# Reading a minibinder's interface with an RNA 2',3'-cyclic phosphodiesterase

The starting design is a helical minibinder of 88 residues that lays its first helix across the strands of its target, an RNA 2',3'-cyclic phosphodiesterase from a Clostridiaceae bacterium.

Target sequence: MRKKYQTRLFVAASLPNQTKKELIAIQRGIKDQSERCSITKSENLHLTLAFIGEVGPRDFSKVKHFFSSLPDLKDTFKAIQPMLGSFNTRDGKLVWAGVKVEDQFHTFVKDLRSQLIDRGISVDTKVWKPHITLSRRTQGLDLNQLRQEHAKTLNNFEICRIDLFQSEFTPQGMRYTSLDHIKLGKNYN

Starting design: SEEEKEAQINAAEDLMDAVEDYQEYQDLDLEEEQRIAKNMYDQMYDQSSEKYPELKKVMSALSGSDGNFDDFDEFYDFLRNVIKVIKQ

Co-folded model of the target and the binder:
């Protein structure tokens, strides 16, 4: 069901199921070891490429039109050397899983953001630091201990799908709905 | 019930998450923050009116029923206070 006035959008890479299982194991460790935290729902785990935020109907149409023009890609993007880190936030730490990505993936994200900006859509222009948010408002976590316990839990993975997501507040919680996607790593036989 | 209380706390936390995302990814001016906070307040208020009357009542009491905030910091503090009241 569409909202009357504003639609909240972001572009993200969807994660492989095995990667989600590995992240959930780490999240269990965060919950068990933290005094307080807000764990990201497993169905909402993602790797943000471009945060767009609220847009009105005109900008919504521009974003959808732009995204529909993107081609499927023959090759996947690789994410390697996963690591755990955190940012300080108002009510505690945001705990994340970070990855290194290929130069081609950095270029794809930079181009994606530039094309949105060229169409008048506000997006972040800082250097993209790929990360997956695991927990928010985390207090009392020994990050070094978590890193040691999970040093090998998260493996390298591949990005096979990039989505344009709408986020909605619903009575059942935050819901991400894919409005469109591109596929990476087509298998040609 | 405890399930309803948890759902209402989660609803407020979802909005706190959204504020944190805006602050991480965008440099908004105060007018944009005010507009977005009002929109989020109205969405949560509308969703609460039939299903979560306690949440709606707490939101009205804490905001004076209009949902106008000076910035994201005030809106975030409001959300934190909503959670605090529901837990009591």
């Amino acid at each position: 069901m569409r909202k009357k006035y504003q639609t909240r959008l972001f572009v993200a890479a969807s994660l492989p199921n095995q990667t989600k299982k590995e992240l959930i194991a780490i999240q269990r460790g965060i919950k068990d070891q933290s005094e307080r935290c807000s764990i990201t729902k497993s169905e909402n785990l993602h790797l943000t490429l471009a945060f767009i935020g609220e847009v009105g109907p005109r900008d919504f149409s521009k974003v959808k039109h732009f995204f529909s023009s993107l081609p499927d890609l023959k090759d996947t993007f690789k994410a390697i050397q996963p690591m755990l880190g955190s940012f300080n936030t108002r009510d505690g730490k945001l705990v994340w899983a970070g990855v290194k990505v290929e130069d081609q993936f950095h270029t794809f994200v930079k181009d994606l953001r530039s094309q949105l900006i060229d169409r008048g859509i506000s997006v972040d222009t800082k250097v993209w630091k790929p990360h997956i948010t695991l927990s928010r408002r985390t207090q009392g976590l020994d990050l070094n201990q978590l890193r040691q316990e999970h040093a090998k839990t998260l493996n390298n993975f591949e990005i096979c799908r990039i989505d344009l997501f709408q986020s909605e507040f619903t009575p059942q919680g935050m819901r991400y709905t894919s409005l469109d996607h591109i596929k990476l790593g087509k298998n040609y036989n | 019930s405890e399930e309803e209380k948890e759902a209402q706390i989660n609803a407020a936390e979802d909005l706190m998450d959204a504020v944190e995302d805006y602050q991480e990814y965008q440099d908004l001016d105060l007018e944009e923050e005010q507009r977005i906070a009002k929109n989020m307040y109205d969405q949560m208020y509308d969703q609460s009116s039939e299903k979560y009357p306690e949440l709606k009542k707490v939101m009205s009491a804490l905001s004076g029923s209009d949902g106008n905030f000076d910035d994201f910091d005030e809106f975030y503090d409001f959300l934190r206070n909503v959670i605090k009241v529901i837990k009591q």

Helix 1 offers acidic side chains to target Arg136 and Arg137 and rests against target Phe51 and Phe169. Helix 2 reaches target Glu54 and Pro171, while helix 4 meets target Arg90 and Asp91.

All structures and binding outcomes here are computed predictions, untested by experiment. Each design modifies the current lead, initially the starting design, and is compared with it. Changes carry forward only when a design takes the lead.

## Design 1: Glu24→Pro, Gln26→Arg, Tyr76→Glu

Q: Glu24 hydrogen-bonds to target His131, Gln26 meets target Phe51 and Ile52, and Tyr76 leans on target Arg90. What do these changes do?

A: This design is expected to be a much weaker binder. Pro24 loses the hydrogen bond and probably strains helix 1. Arg26 reaches target Ser122, but Glu76 brings negative charge near target Asp91.

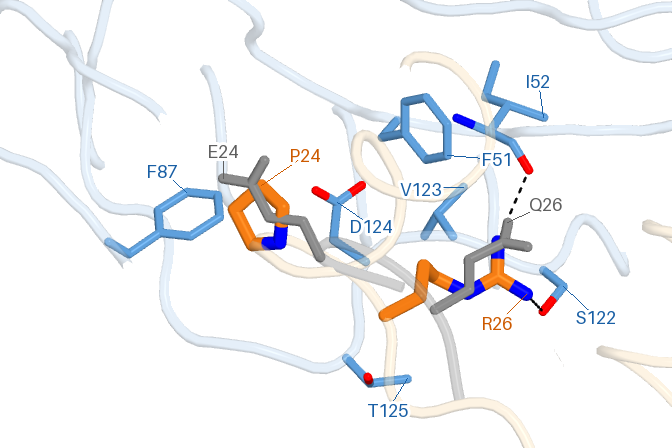
Gln26→Arg and Glu24→Pro (old side chains gray, new orange) with target Phe51, Phe87 and Ser122 (blue). Here and below, any dashes link polar atoms that lie close in one sampled model; some don't hold up in repeat predictions, and the text doesn't count them.

## Design 2: Asp21→Ile, Gln43→Phe, Tyr76→Gly

Q: Asp21 pairs with target Arg136, Gln43 hydrogen-bonds to target Arg8, and Tyr76 touches target Arg90. How do nonpolar replacements fare?

A: A much weaker binder is expected. Ile21 and Phe43 touch target Phe51 and Phe169 respectively, which apparently cannot offset losing all three earlier interactions.

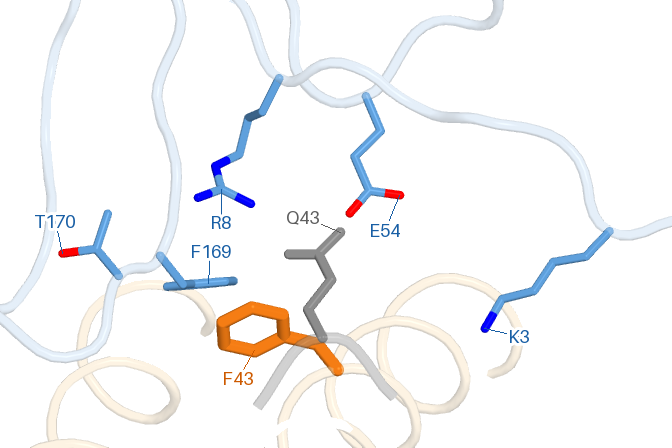
Gln43→Phe with target Arg8 and Phe169.

## Design 3: Tyr22→Ala, Tyr25→Phe, Arg35→Phe

Q: Both tyrosines rest on target Phe51, and Tyr22 and Arg35 engage target Glu54. What follows?

A: The result is expected to be a weaker binder. Phe25 stays on target Phe51, but Ala22 hardly reaches it, and Phe35 meets target Lys3 and Gln6. Losing both links to target Glu54 may contribute.

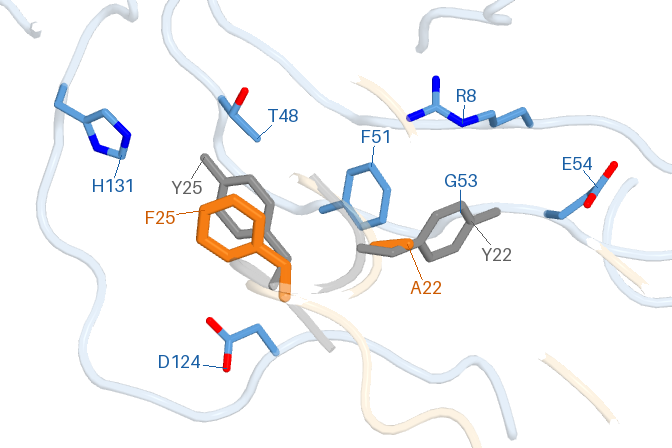
Tyr25→Phe and Tyr22→Ala with target Phe51 and Glu54.

## Design 4: Asp14→Ser, Tyr52→Gly, Asp73→Glu

Q: Asp14 hydrogen-bonds to target Met174's backbone, Tyr52 grazes target Pro171, and Asp73 pairs with target Arg90. Where does this design land?

A: Binding is expected to be about the same. Ser14 keeps the hydrogen bond and Glu73 the salt bridge, which may explain the tolerance. The current lead stays.

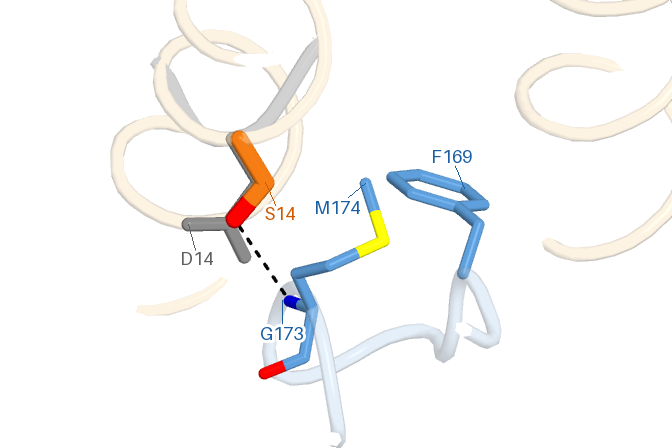
Asp14→Ser with target Gly173 and Met174.

## Design 5: Glu20→Asp, Asp21→Phe, Tyr25→Leu

Q: Glu20 and Asp21 form salt bridges with target Arg136, while Tyr25 covers target Thr48 and Phe51. What is the effect?

A: Expect a much weaker binder. Phe21 and Leu25 still touch target Phe51, but the binder shifts position. The lost salt bridges are a plausible cause.

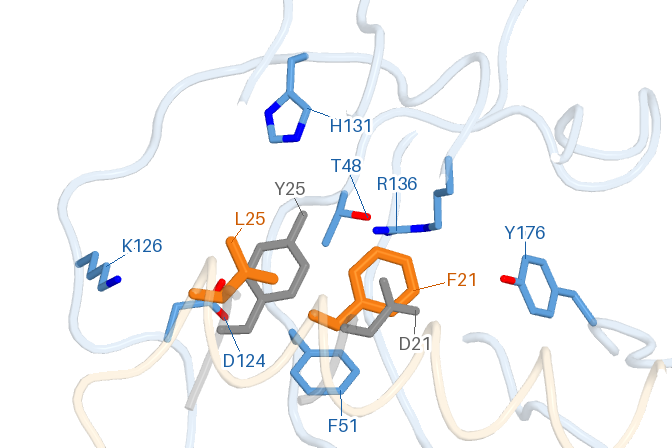
Tyr25→Leu and Asp21→Phe with target Phe51 and Arg136.

## Design 6: Glu13→Asp, Tyr25→Pro, Arg35→Ile

Q: Glu13 skims target Arg137, Tyr25 contacts target Thr48 and Phe51, and Arg35 pairs with target Glu54. How does this compare?

A: It is expected to be a much weaker binder. Asp13 gains a salt bridge to target Arg137, but Ile35 loses contact, and Pro25 leaves target Thr48 and may distort the helix end.

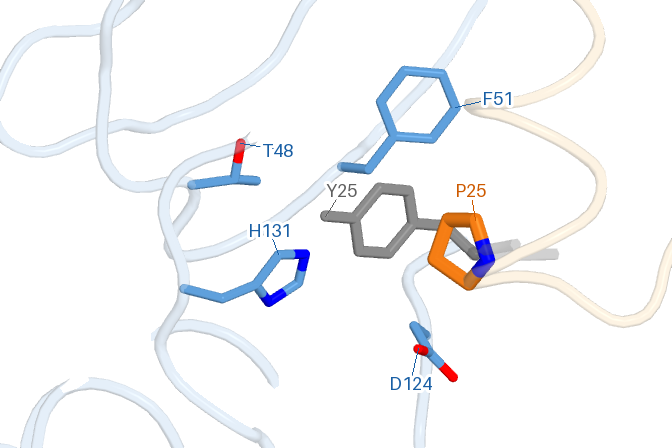
Tyr25→Pro with target Thr48 and Phe51.

## Design 7: Glu13→Lys, Asp21→Glu, Lys87→Asn

Q: Glu13 brushes target Arg137, Asp21 engages target Phe51 and Arg136, and Lys87 sits near like-charged target Arg36. What happens?

A: Predicted binding is essentially unchanged, so the current lead remains. Glu21 preserves both contacts, suggesting that a longer acid fits. Lys13 and Asn87 make little or no contact.

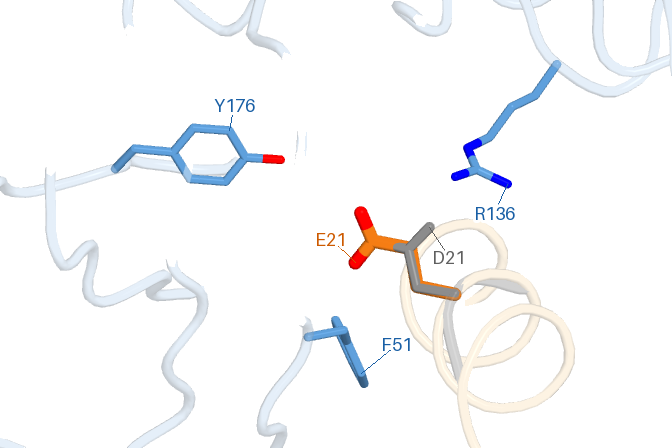
Asp21→Glu with target Phe51 and Arg136.

## Design 8: Asn39→Ser, Lys51→Asp, Tyr52→Phe

Q: Asn39 hydrogen-bonds to target Glu54, and Lys51 rests on target Pro171, which Tyr52 grazes. What follows?

A: This design is expected to be a stronger binder and becomes the current lead. Ser39 and Asp51 keep those contacts, Phe52 and binder Gln47 settle against target Pro171, and binder Gln43 adds a hydrogen bond to target Glu54. Better enclosure of the proline may help, though no single change can be credited.

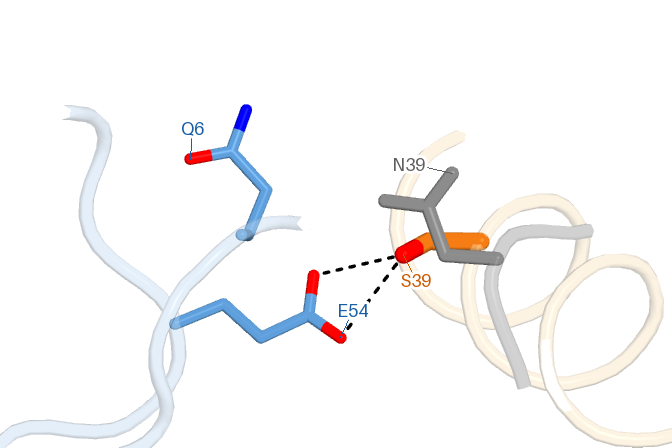
Asn39→Ser with target Gln6 and Glu54.

## Design 9: Ala11→Lys, Gln43→Gly, Gln47→Ile

Q: Ala11 lacks steady contact, Gln43 hydrogen-bonds to target Arg8 and Glu54, and Gln47 touches target Thr170 and Pro171. What results?

A: A weaker binder is expected. Lys11 and Ile47 both reach target Phe169, but Gly43 gives up its predecessor's hydrogen bonds and may loosen helix 2.

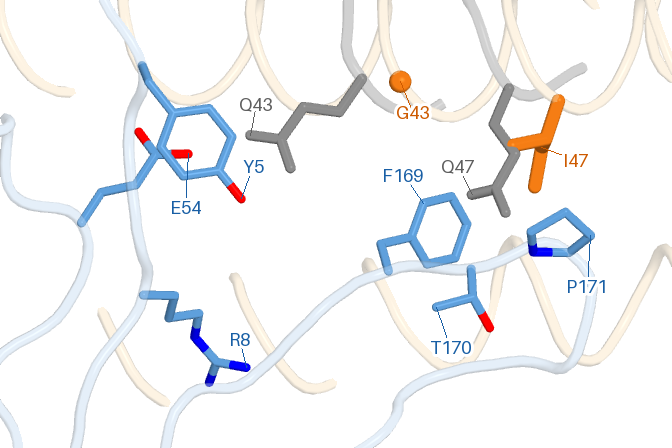
Gln47→Ile and Gln43→Gly with target Arg8, Glu54 and Phe169.

## Design 10: Tyr22→Lys, Gln47→Asn, Phe72→Ile

Q: Tyr22 lies on target Phe51 and Gly53, Gln47 meets target Pro171, and Phe72 skims target Arg90. How does this fare?

A: It is expected to be a much weaker binder. Lys22 pairs with target Glu54, but binder Ser39 and Gln43 lose their bonds to it, probably a poor exchange. Asn47 moves to target Phe169, and Ile72 lacks steady contact.

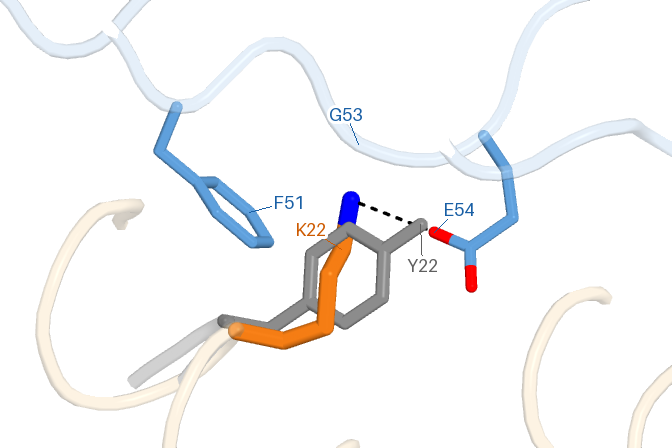
Tyr22→Lys with target Phe51, Gly53 and Glu54.

## Design 11: Asp14→Met, Ser39→Gln, Asp46→Arg

Q: Asp14 bonds to target Met174's backbone, Ser39 to target Glu54, and Asp46 pairs with target Lys3. What is predicted?

A: The prediction is a much weaker binder. Met14 stays against target Met174 and Gln39 touches target Gln6, but all three polar links disappear, the likely cost.

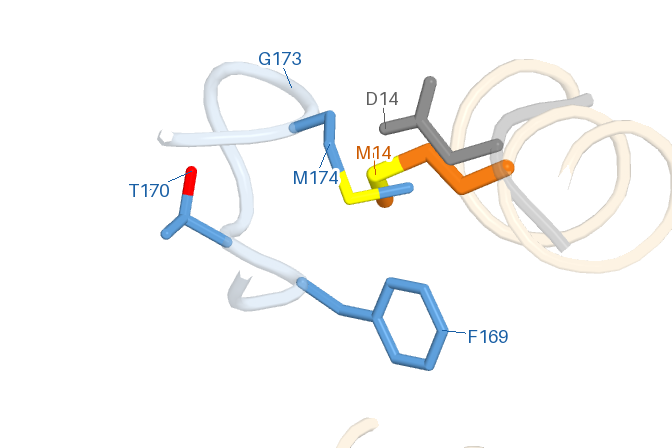
Asp14→Met with target Phe169 and Met174.

## Design 12: Ala12→Val, Gln47→Leu, Glu50→Lys

Q: Gln47 touches target Thr170 and Pro171, while Ala12 and Glu50 lack steady contacts. What happens?

A: A stronger binder is expected, and this becomes the current lead. Leu47 adds target Phe169 to those contacts, plausibly suiting this nonpolar patch. Val12 and Lys50 remain off the interface but could contribute indirectly.

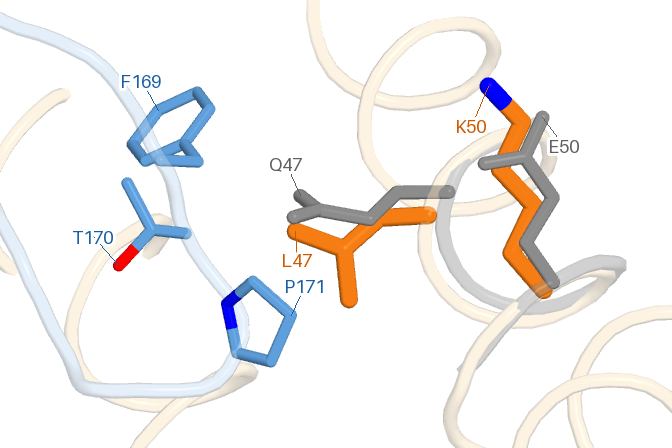
Gln47→Leu and Glu50→Lys with target Phe169, Thr170 and Pro171.

## Design 13: Ala18→Leu, Leu47→His, Asp77→Gly

Q: Ala18 and Leu47 touch target Phe169, and Asp77 pairs with target Arg90. What is the effect?

A: Expect a weaker binder. Leu18 meets target Arg8 and Met174 instead, His47 offers the same patch a more polar surface, and Gly77 loses the salt bridge. Any of these could matter.

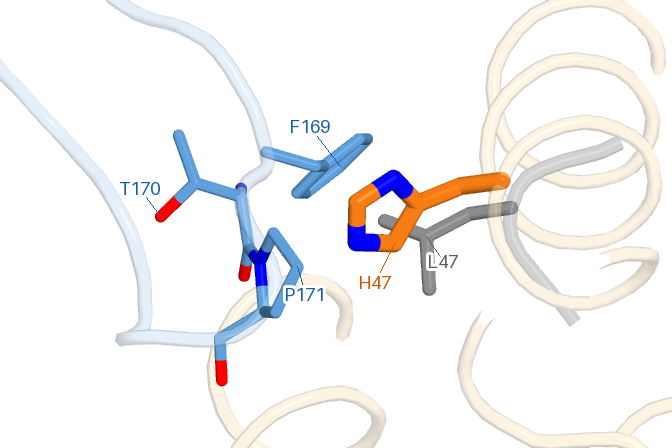
Leu47→His with target Phe169 and Pro171.

## Design 14: Asp14→Trp, Leu15→Phe, Leu47→Ile

Q: All three original residues touch target Phe169, and Asp14 also bonds to target Met174. How do the replacements compare?

A: They are expected to make a weaker binder. All still touch target Phe169, but Trp14 loses the backbone hydrogen bond, which added bulk may not replace.

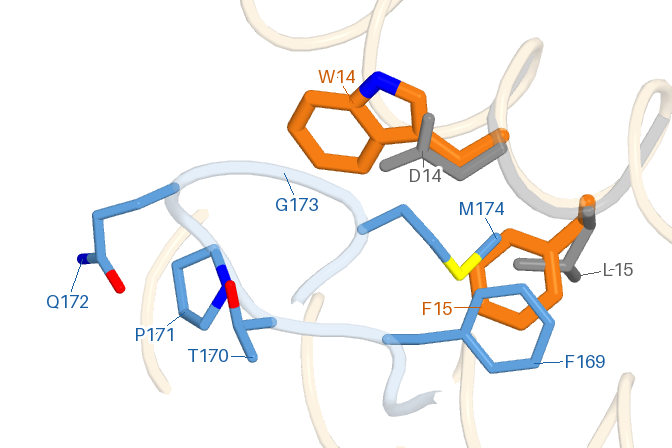
Asp14→Trp and Leu15→Phe with target Phe169 and Met174.

## Design 15: Tyr22→Arg, Asp77→Lys, Arg80→Gln

Q: Tyr22 bonds to target Glu54's backbone, while Asp77 and Arg80 pair with target Arg90 and Asp91 respectively. What results?

A: This one is expected to be a weaker binder. Arg22 pairs with target Glu54, which loses its bonds to binder Ser39 and Gln43. Both replaced helix 4 residues lose their salt bridges, probably adding to the cost.

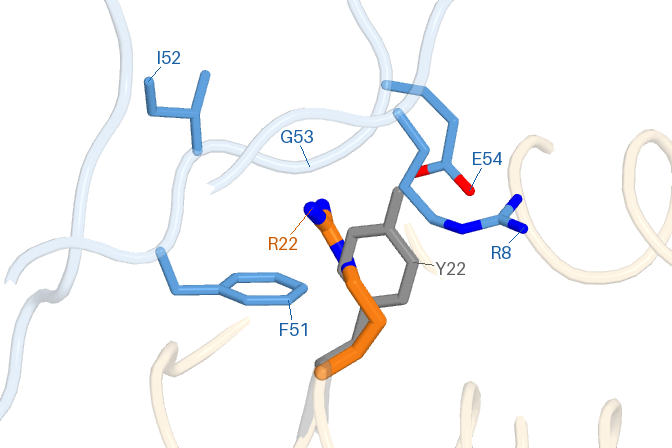
Tyr22→Arg with target Phe51 and Glu54.

## Design 16: Asp17→Phe, Leu47→Lys, Asp51→Gly

Q: Asp17 bridges target Arg136 and Arg137, while Leu47 and Asp51 rest on target Pro171. What follows?

A: A much weaker binder is expected. Phe17 touches both arginines without balancing their charge, and Lys47 and Gly51 largely withdraw, so two patches probably suffer together.

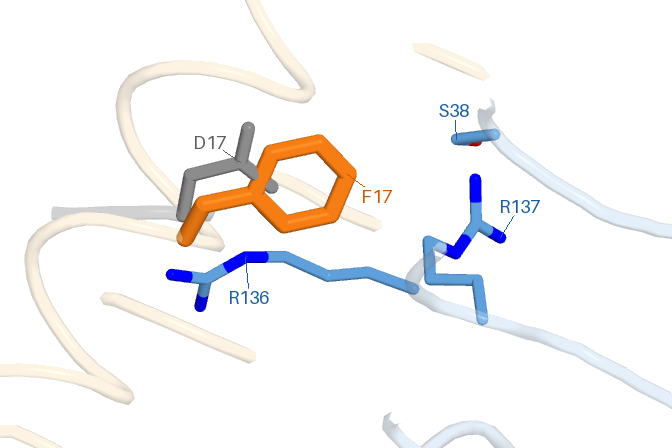
Asp17→Phe with target Ser38, Arg136 and Arg137.

## Design 17: Asp14→Tyr, Tyr25→Val, Asp27→Gln

Q: Asp14 bonds to target Met174, Tyr25 spans target Thr48, Phe51 and Asp124, and Asp27 grazes target Lys126. How does this fare?

A: It is expected to be a much weaker binder. Tyr14 keeps its packing without the hydrogen bond, and Val25 no longer reaches target Thr48, both plausible costs. Gln27 has no steady contact.

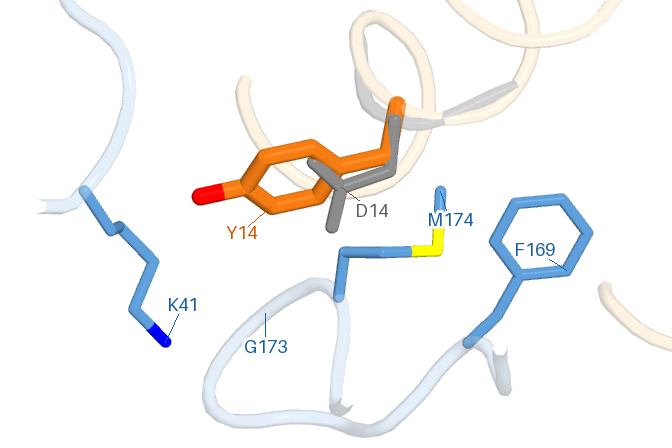
Asp14→Tyr with target Phe169 and Met174.

## What this target wants

Design 12 is the best overall and is expected to be a much stronger binder than the start. It carries Ala12→Val, Asn39→Ser, Gln47→Leu, Glu50→Lys, Lys51→Asp and Tyr52→Phe.

Final sequence: SEEEKEAQINAVEDLMDAVEDYQEYQDLDLEEEQRIAKSMYDQMYDLSSKDFPELKKVMSALSGSDGNFDDFDEFYDFLRNVIKVIKQ

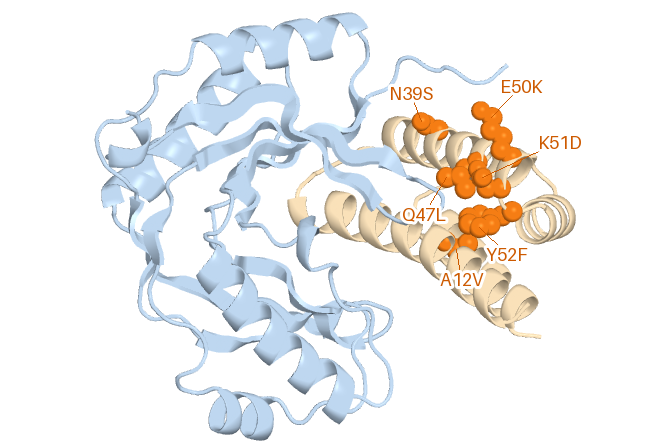
The final complex, with the target pale blue, the binder pale orange and side chains differing from the start as orange spheres.

Because changes came in groups, individual preferences are inferences. The predictions favor acids at binder positions 17, 20 and 21, facing target Arg136 and Arg137, and tyrosines at 22 and 25 against target Phe51. Position 14 suits a small hydrogen-bonding residue, Asp or Ser, beside target Met174.

They also favor nonpolar Leu47 and Phe52 on the target's Phe169–Pro171 patch, polar Ser39 and Gln43 toward target Glu54, and acids at 73 and 77 near target Arg90.

The predictions argue against proline in helix 1, bulky residues at 14, positive charge at 22, and trading established salt bridges or hydrogen bonds for nonpolar contact alone.